Recognition of an Erysiphe helix-turn-helix-domain protein by a helical minibinder

The surface that this binder covers, on a helix-turn-helix-domain containing protein from Erysiphe, has three parts: an acidic loop, a stretch of strands bearing aromatic side chains, and the charged end of a helix with the loop that follows it. The 85-residue minibinder lays its first helix across the loops and the helix end, and its second along the strands.

Target sequence: MPSLYEISIPVFTKKLKSLSKIMEKGAAHEAVSNDQLVNTRLIADMENFTFQIQKVTDAARFVAERLGKITPIEYENNEKTYEELQERVKKTIEILESVKESDFGSEEDDLSFTVKGYFLKHTGKSFILEWITPNFYFHLVTAYALLRKEGVNIGKRDFLF

Starting binder sequence: SKKEEEIKRKREELRRLARRIKSMGRNLEYAEFELKRMARSDDFSREEIREEANAIKEMIKFHKKKIKQFKKVEKELKEAEAASQ

Structure prediction before any mutation:
Amino acid sequence: MPSLYEISIPVFTKKLKSLSKIMEKGAAHEAVSNDQLVNTRLIADMENFTFQIQKVTDAARFVAERLGKITPIEYENNEKTYEELQERVKKTIEILESVKESDFGSEEDDLSFTVKGYFLKHTGKSFILEWITPNFYFHLVTAYALLRKEGVNIGKRDFLF
Amino acid sequence: SKKEEEIKRKREELRRLARRIKSMGRNLEYAEFELKRMARSDDFSREEIREEANAIKEMIKFHKKKIKQFKKVEKELKEAEAASQ
Repeated sequence: MPSLYEISIPVFTKKLKSLSKIMEKGAAHEAVSNDQLVNTRLIADMENFTFQIQKVTDAARFVAERLGKITPIEYENNEKTYEELQERVKKTIEILESVKESDFGSEEDDLSFTVKGYFLKHTGKSFILEWITPNFYFHLVTAYALLRKEGVNIGKRDFLF
Repeated sequence: SKKEEEIKRKREELRRLARRIKSMGRNLEYAEFELKRMARSDDFSREEIREEANAIKEMIKFHKKKIKQFKKVEKELKEAEAASQ
């Protein structure tokens, strides 16, 4: 049976590395400015690319902090440039790589938390399987799709590998 | 025996509750840290901060409920162990 560590930290690390490479292709794409990329959204009432990068990195960092026992790190969510977002992704990768498997929490740990005035009850198992993994991929896929929509030359292979 | 099985089950239950109570304490510390961050930020209204504080009160109630459960099982275990002597 794979541990909670095995199904989260190295997997999220690999996917954030893929995201960083995809974002490099976005910066190299001359038809779309970096300023346009950070502000793009799928539809007017959906949050923009900047928000997606902030949320996908928050999801990964939350795992490192709550299950990996990493000292909480303050992100101010004030990125204005594409380069600042790439720096955030790379910093988050470093945080995940610093997590020791021997420090990682278990399926039976309490991982309950508050969000937007709600108290959500979770164990380590349900937090990973039902909340954080879906949340991570929602924002990761949305970030990919936004770059694709703007014409960045990426495909499913860039996402999977 | 049935008494030995009961003692074993209660010891295991206490172990699980103790682990859970410890992690719940850390969750409360994290939640209080985040509430202080919200209070220092310009991004949150007084109402949003109040709603978050109310949610933390529910976490505290949940934590206290588990501590009560632990104490109940601990007492039952001590009674079962005394009865087996």

All structures and binding outcomes described here are computed predictions, not measurements. Each step modifies the best design so far, and its replacements are carried forward only if predicted binding improves.

Step 1. The replacement p.Arg37Lys alters an arginine in the binder's first helix that rests against target Glu74 and forms a salt bridge with it. With this change, the predicted association seems to hold, and arginine stays. Lysine still touches Glu74 but loses the salt bridge, which suggests that this ion pair contributes little.

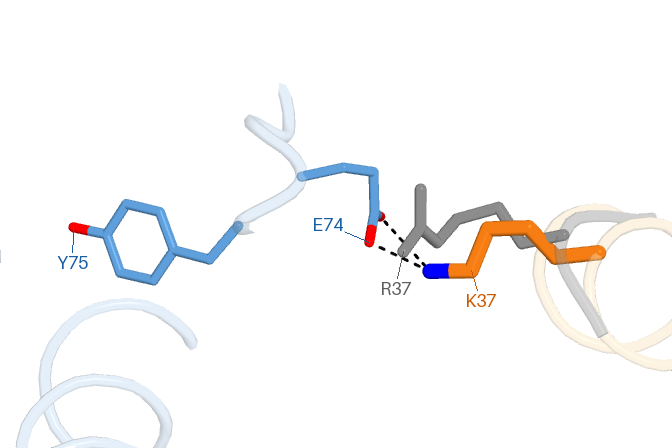
Binder p.Arg37Lys near target Glu74 and Tyr75, with the old side chain in gray, the new one in orange and target residues in blue. In every panel, a dashed line is a polar contact in that particular model; the text counts only contacts that most of the models share.

Step 2. Two binder replacements come together: p.Phe33Val in the first helix, where phenylalanine grazes target Pro72, and p.Met59Val in the second, where methionine lies on target Thr114 and Phe119. The pair is predicted to be strongly affinity-reducing and is dropped. No reliable bound arrangement emerges. Valine is short and a poor helix former, so lost reach or helix stability may be responsible, but neither replacement can be singled out.

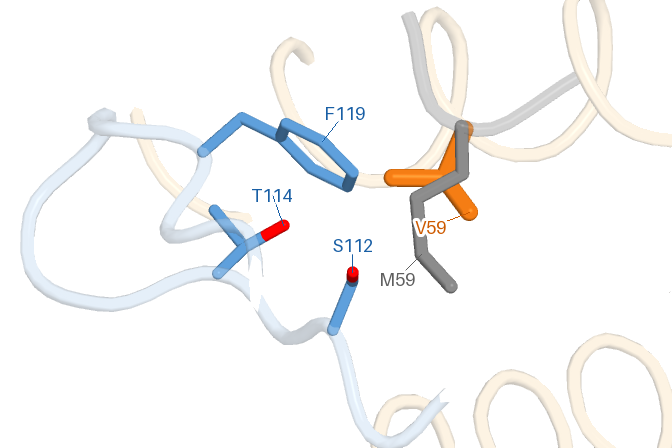
Binder p.Met59Val with target Ser112, Thr114 and Phe119.

Step 3. In the binder's second helix, p.Glu52Asn replaces a glutamate that contacts target Thr114 and hydrogen-bonds both to it and to the backbone of Lys116 and Gly117. Where this replacement is made, computed affinity falls steeply, so glutamate stays. The binder can no longer be placed with confidence. Asparagine, shorter and uncharged, probably cannot span the same set of hydrogen-bond donors.

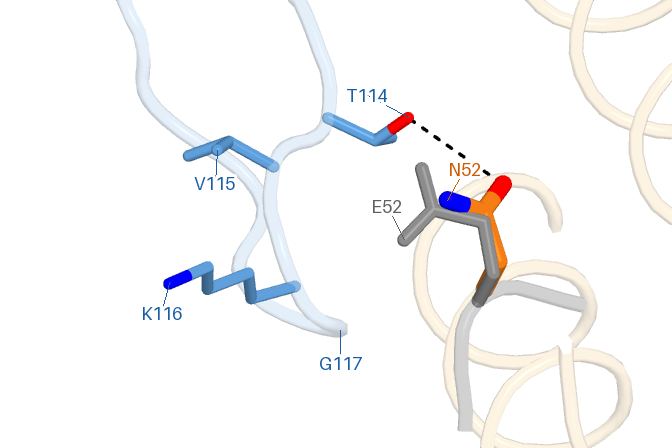
Binder p.Glu52Asn with target Thr114, Val115, Lys116 and Gly117.

Step 4. The replacement p.Arg20Leu removes a first-helix arginine that lies against target Asp110 and pairs with its charge. With leucine installed, the design is expected to prove a roughly equivalent binder, and the change is not kept. Leucine maintains contact with Asp110 without a salt bridge, so that bridge appears dispensable.

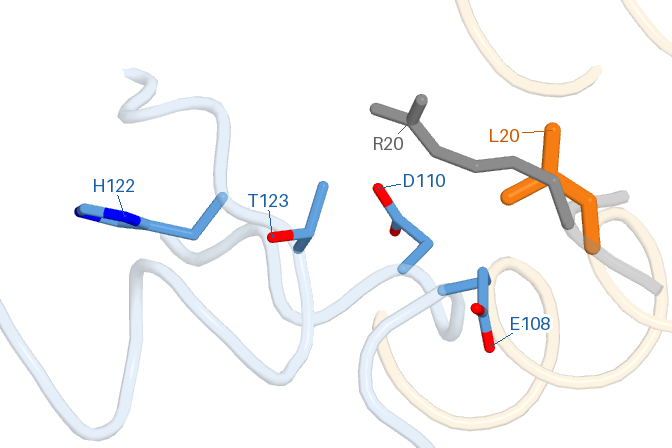
Binder p.Arg20Leu with target Glu108, Asp110, His122 and Thr123.

Step 5. The neighbouring binder residue, salt-bridged to target Asp109, undergoes p.Arg19Tyr. Benchmarked against the best design so far, the variant ranks about equally for predicted binding and is set aside. Tyrosine leans on Asp109 and hydrogen-bonds to it, while binder Arg26 takes over the salt bridge and binder Ser23 loses its packing against target Asp110. These gains and losses may cancel.

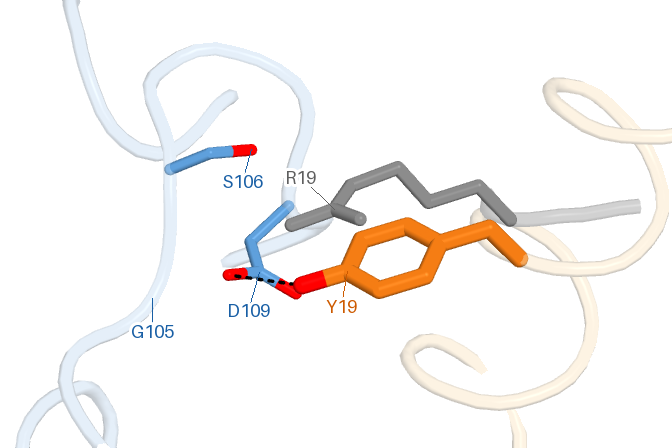
Binder p.Arg19Tyr with target Gly105, Ser106 and Asp109.

Step 6. The replacement p.Met24Gly removes a first-helix side chain that presses on target Asp110. With glycine here, the modelled association seems to improve, and the variant becomes the best design so far. Glycine scarcely meets Asp110, which exchanges its salt bridge with binder Arg20 for one with binder Lys66. Clearing a bulky nonpolar group from beside the carboxylate may allow better charge pairing, enough to outweigh glycine's usual cost in a helix.

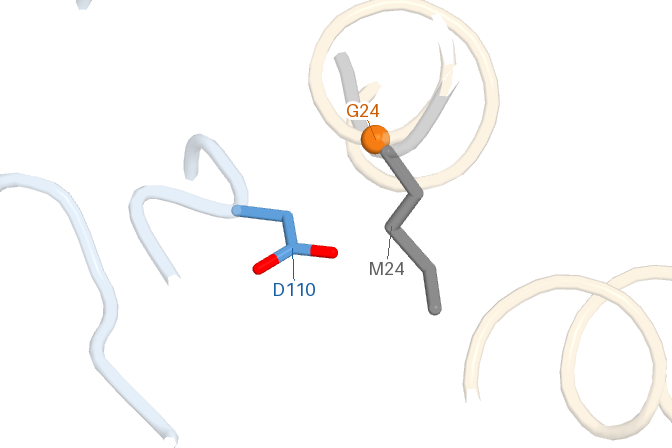
Binder p.Met24Gly with target Asp110.

Step 7. The first helix receives p.Ser23Val and p.Arg37Met. The serine fits against target Asp109 and Asp110 and hydrogen-bonds to the latter's backbone, while the arginine touches target Glu74. The combination is computed to be severely affinity-reducing and is discarded. The model yields no dependable complex. Exchanging a small hydroxyl-bearing group for a branched hydrocarbon at the acidic loop is a plausible cause, although neither replacement is tested alone.

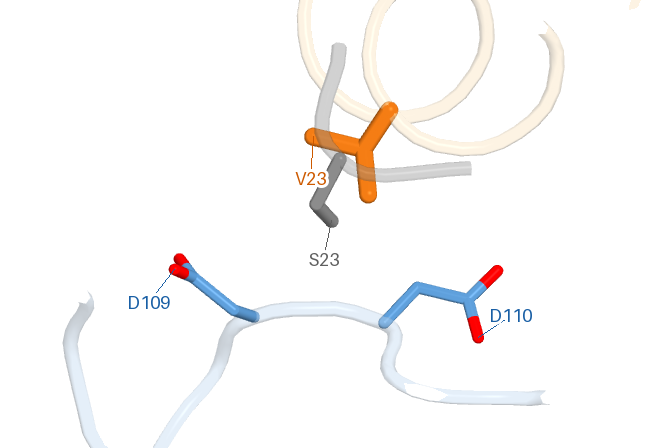
Binder p.Ser23Val with target Asp109 and Asp110.

Step 8. In the second helix, p.Ile56Val trims a residue that only brushes target Thr114. Where this replacement is made, predicted affinity is essentially preserved, and isoleucine stays. Valine is just as peripheral, which probably explains the tolerance. A new contact between binder Met59 and target Ser112 brings no evident benefit.

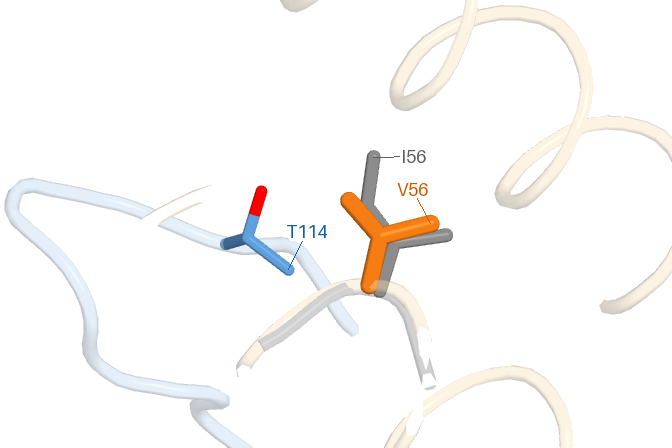
Binder p.Ile56Val with target Thr114.

Step 9. The replacement p.Ala55Glu changes a second-helix alanine that sits against target Thr114, Gly117 and Tyr118. With glutamate installed, the design is expected to prove a far inferior binder, so alanine remains. No trustworthy placement is found. The helix probably approaches the strands too closely here to admit a long, charged side chain.

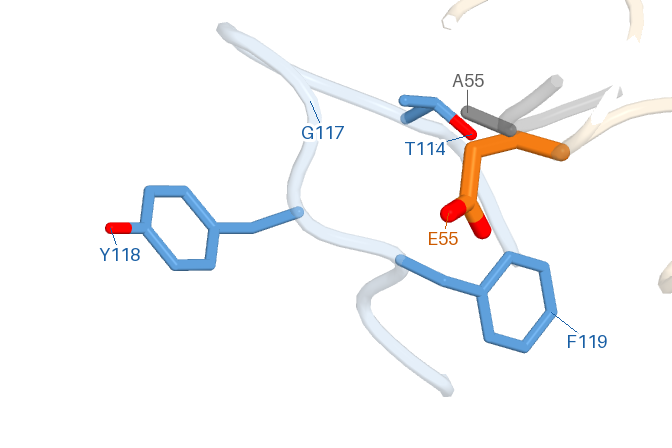
Binder p.Ala55Glu with target Thr114, Gly117, Tyr118 and Phe119.

Step 10. The second helix receives p.Phe62Trp and p.Lys66Met. The phenylalanine rests on target Phe119 and Lys121, and the lysine forms a salt bridge with target Asp110. Against the best design so far, the variant ranks about level for computed binding and is not adopted. Tryptophan keeps the ring's contacts and adds a hydrogen bond to Asp110, while methionine merely touches that aspartate. The new bond may offset the lost ion pair, but the separate effects are unknown.

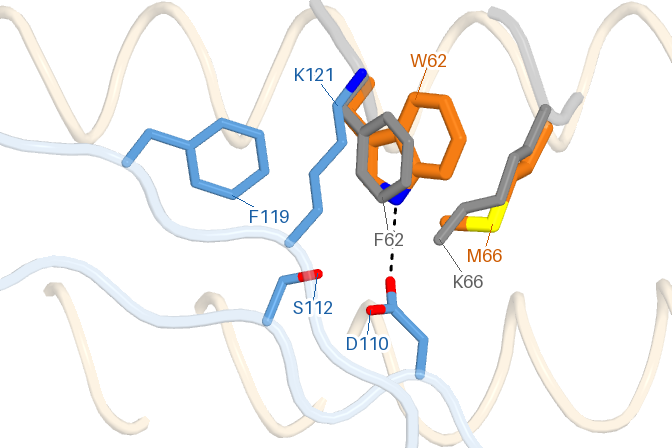
Binder p.Phe62Trp and p.Lys66Met with target Asp110, Ser112, Phe119 and Lys121.

Step 11. The replacement p.Asn27Gln lengthens a first-helix residue that touches target Leu111 and hydrogen-bonds to the Asp110 side chain and the backbone of Asp110 and Ser112. With glutamine, the predicted association seems to improve, and the replacement is carried forward alongside Gly24. Glutamine keeps the Leu111 contact but none of the hydrogen bonds, so the contacts do not explain the gain. Its greater preference for helices may contribute.

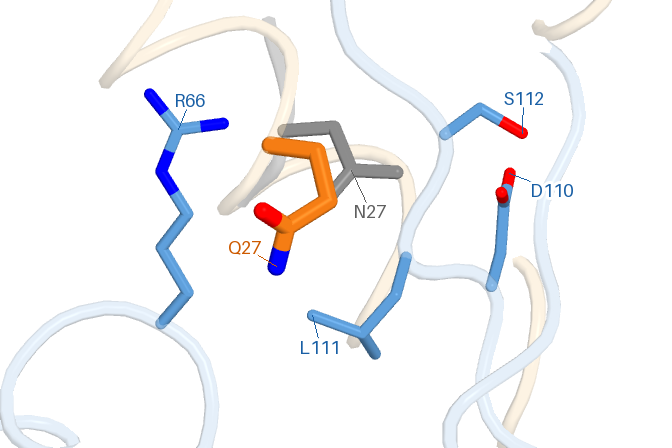
Binder p.Asn27Gln with target Arg66, Asp110, Leu111 and Ser112.

Step 12. The binder ring that lies on target Phe119 and Lys121 is exchanged through p.Phe62Arg. This replacement is predicted to be sharply affinity-reducing and is rejected. The bound geometry becomes uncertain. Since tryptophan is tolerated in step 10, the site probably favors an aromatic face, and arginine may also be repelled by Lys121.

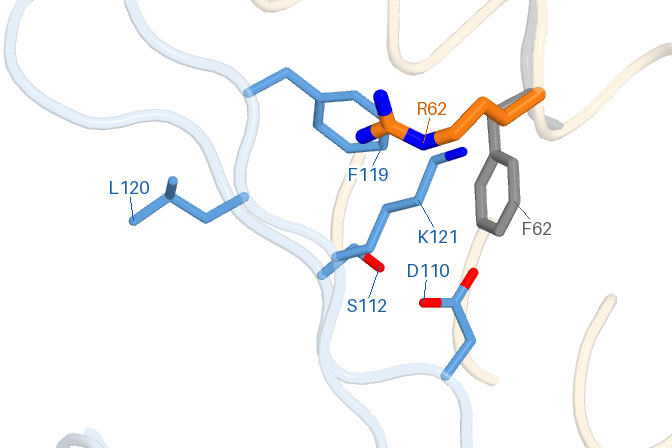
Binder p.Phe62Arg, laid onto the earlier design's pose, with target Asp110, Ser112, Phe119, Leu120 and Lys121.

Step 13. The first helix receives p.Gln27Met and p.Arg37Lys, at residues touching target Leu111 and Glu74 respectively. Where both are made, modelled affinity climbs, and both are carried forward. Methionine contacts target Arg66 as well as Leu111, and lysine stays against Glu74. Binder Met59 gains contact with target Phe113, while binder Arg19 loses its salt bridge to target Asp109. Because p.Arg37Lys alone is neutral in step 1, methionine's broader nonpolar contact is the likelier cause, although that test uses an earlier design.

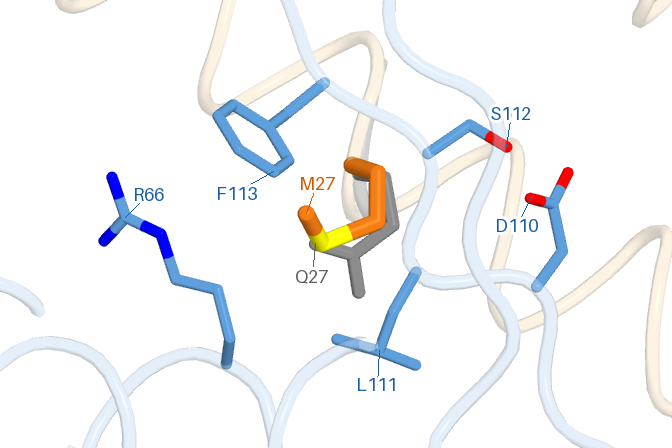
Binder p.Gln27Met with target Arg66, Asp110, Leu111, Ser112 and Phe113.

Step 14. The replacements p.Arg16Ile and p.Glu58Arg alter a first-helix arginine that skims target Glu108 and a second-helix glutamate that lies against target Phe119. With both installed, the design is expected to prove a comparable binder, and neither is kept. Isoleucine settles against Glu108, and the new arginine retains Phe119 while hydrogen-bonding to the backbone of target Gly117. Binder Arg15 and Arg19 gain salt bridges to target Glu108 and Asp109 respectively, and binder Arg20 also meets Asp109. These mostly polar additions may only repay the cost of displacing water.

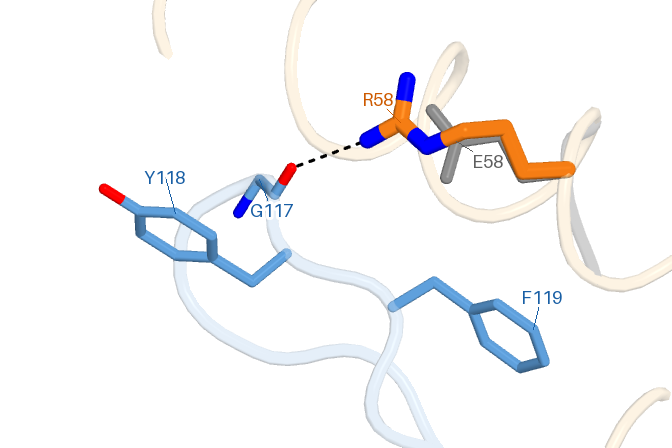
Binder p.Glu58Arg with target Gly117, Tyr118 and Phe119.

Step 15. The replacement p.Tyr30Arg changes a first-helix tyrosine that lies across target Arg66 and Pro72 and hydrogen-bonds to the backbone of Glu65. Benchmarked against the best design so far, the variant ranks far lower for predicted binding, and tyrosine stays. No well-defined complex results. Arginine probably forfeits the ring's fit against the proline while bringing a like charge close to Arg66.

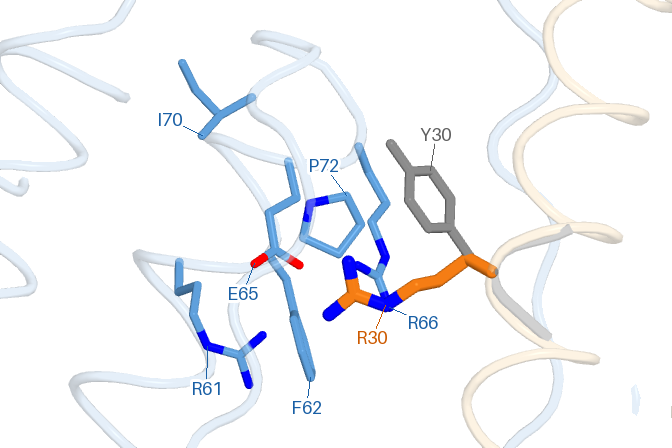
Binder p.Tyr30Arg, laid onto the earlier design's pose, with target Arg61, Phe62, Glu65, Arg66, Ile70 and Pro72.

The best design overall is that of step 13. It differs from the start by p.Met24Gly, p.Asn27Met and p.Arg37Lys, and is predicted to bind far better, through a confidently modelled interface.

Final binder sequence: SKKEEEIKRKREELRRLARRIKSGGRMLEYAEFELKKMARSDDFSREEIREEANAIKEMIKFHKKKIKQFKKVEKELKEAEAASQ

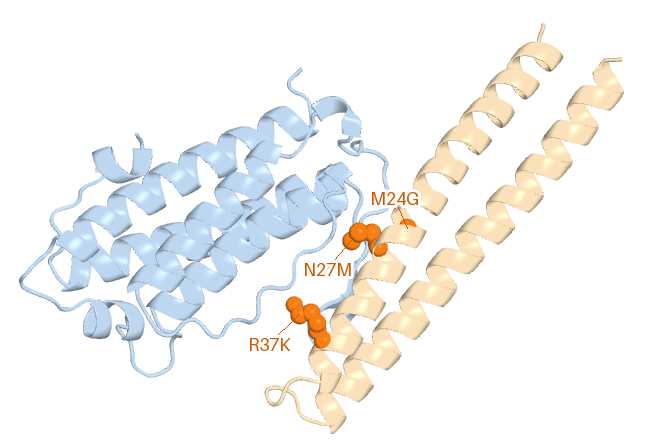
The whole final complex, with the target in pale blue, the binder in pale orange and side chains that differ from the start as orange spheres.

Along the target's strands, the predictions favor close complementarity: binder Glu52 to hydrogen-bond with target Thr114 and the nearby backbone, a small residue at binder position 55, and an aromatic ring at binder position 62 against target Phe119 and Lys121. Binder Met59, which covers target Phe113 and Phe119, seems worth retaining, although it is changed only as part of a pair.

On the binder's first helix, they favor Tyr30 against target Arg66 and Pro72, a long, uncharged side chain such as Met27 against target Leu111, and glycine over methionine at position 24 beside target Asp110. A small hydrogen-bonding residue probably suits binder position 23, again on paired evidence.

The predictions argue against shortening binder Glu52 to asparagine, placing a bulky acid at position 55, or putting arginine at positions 30 and 62, which face basic target residues. Binder positions 16, 19, 20, 37, 56 and 58 tolerate the changes tried in the neutral steps, and extra salt bridges to the acidic loop do not in themselves ensure higher predicted affinity.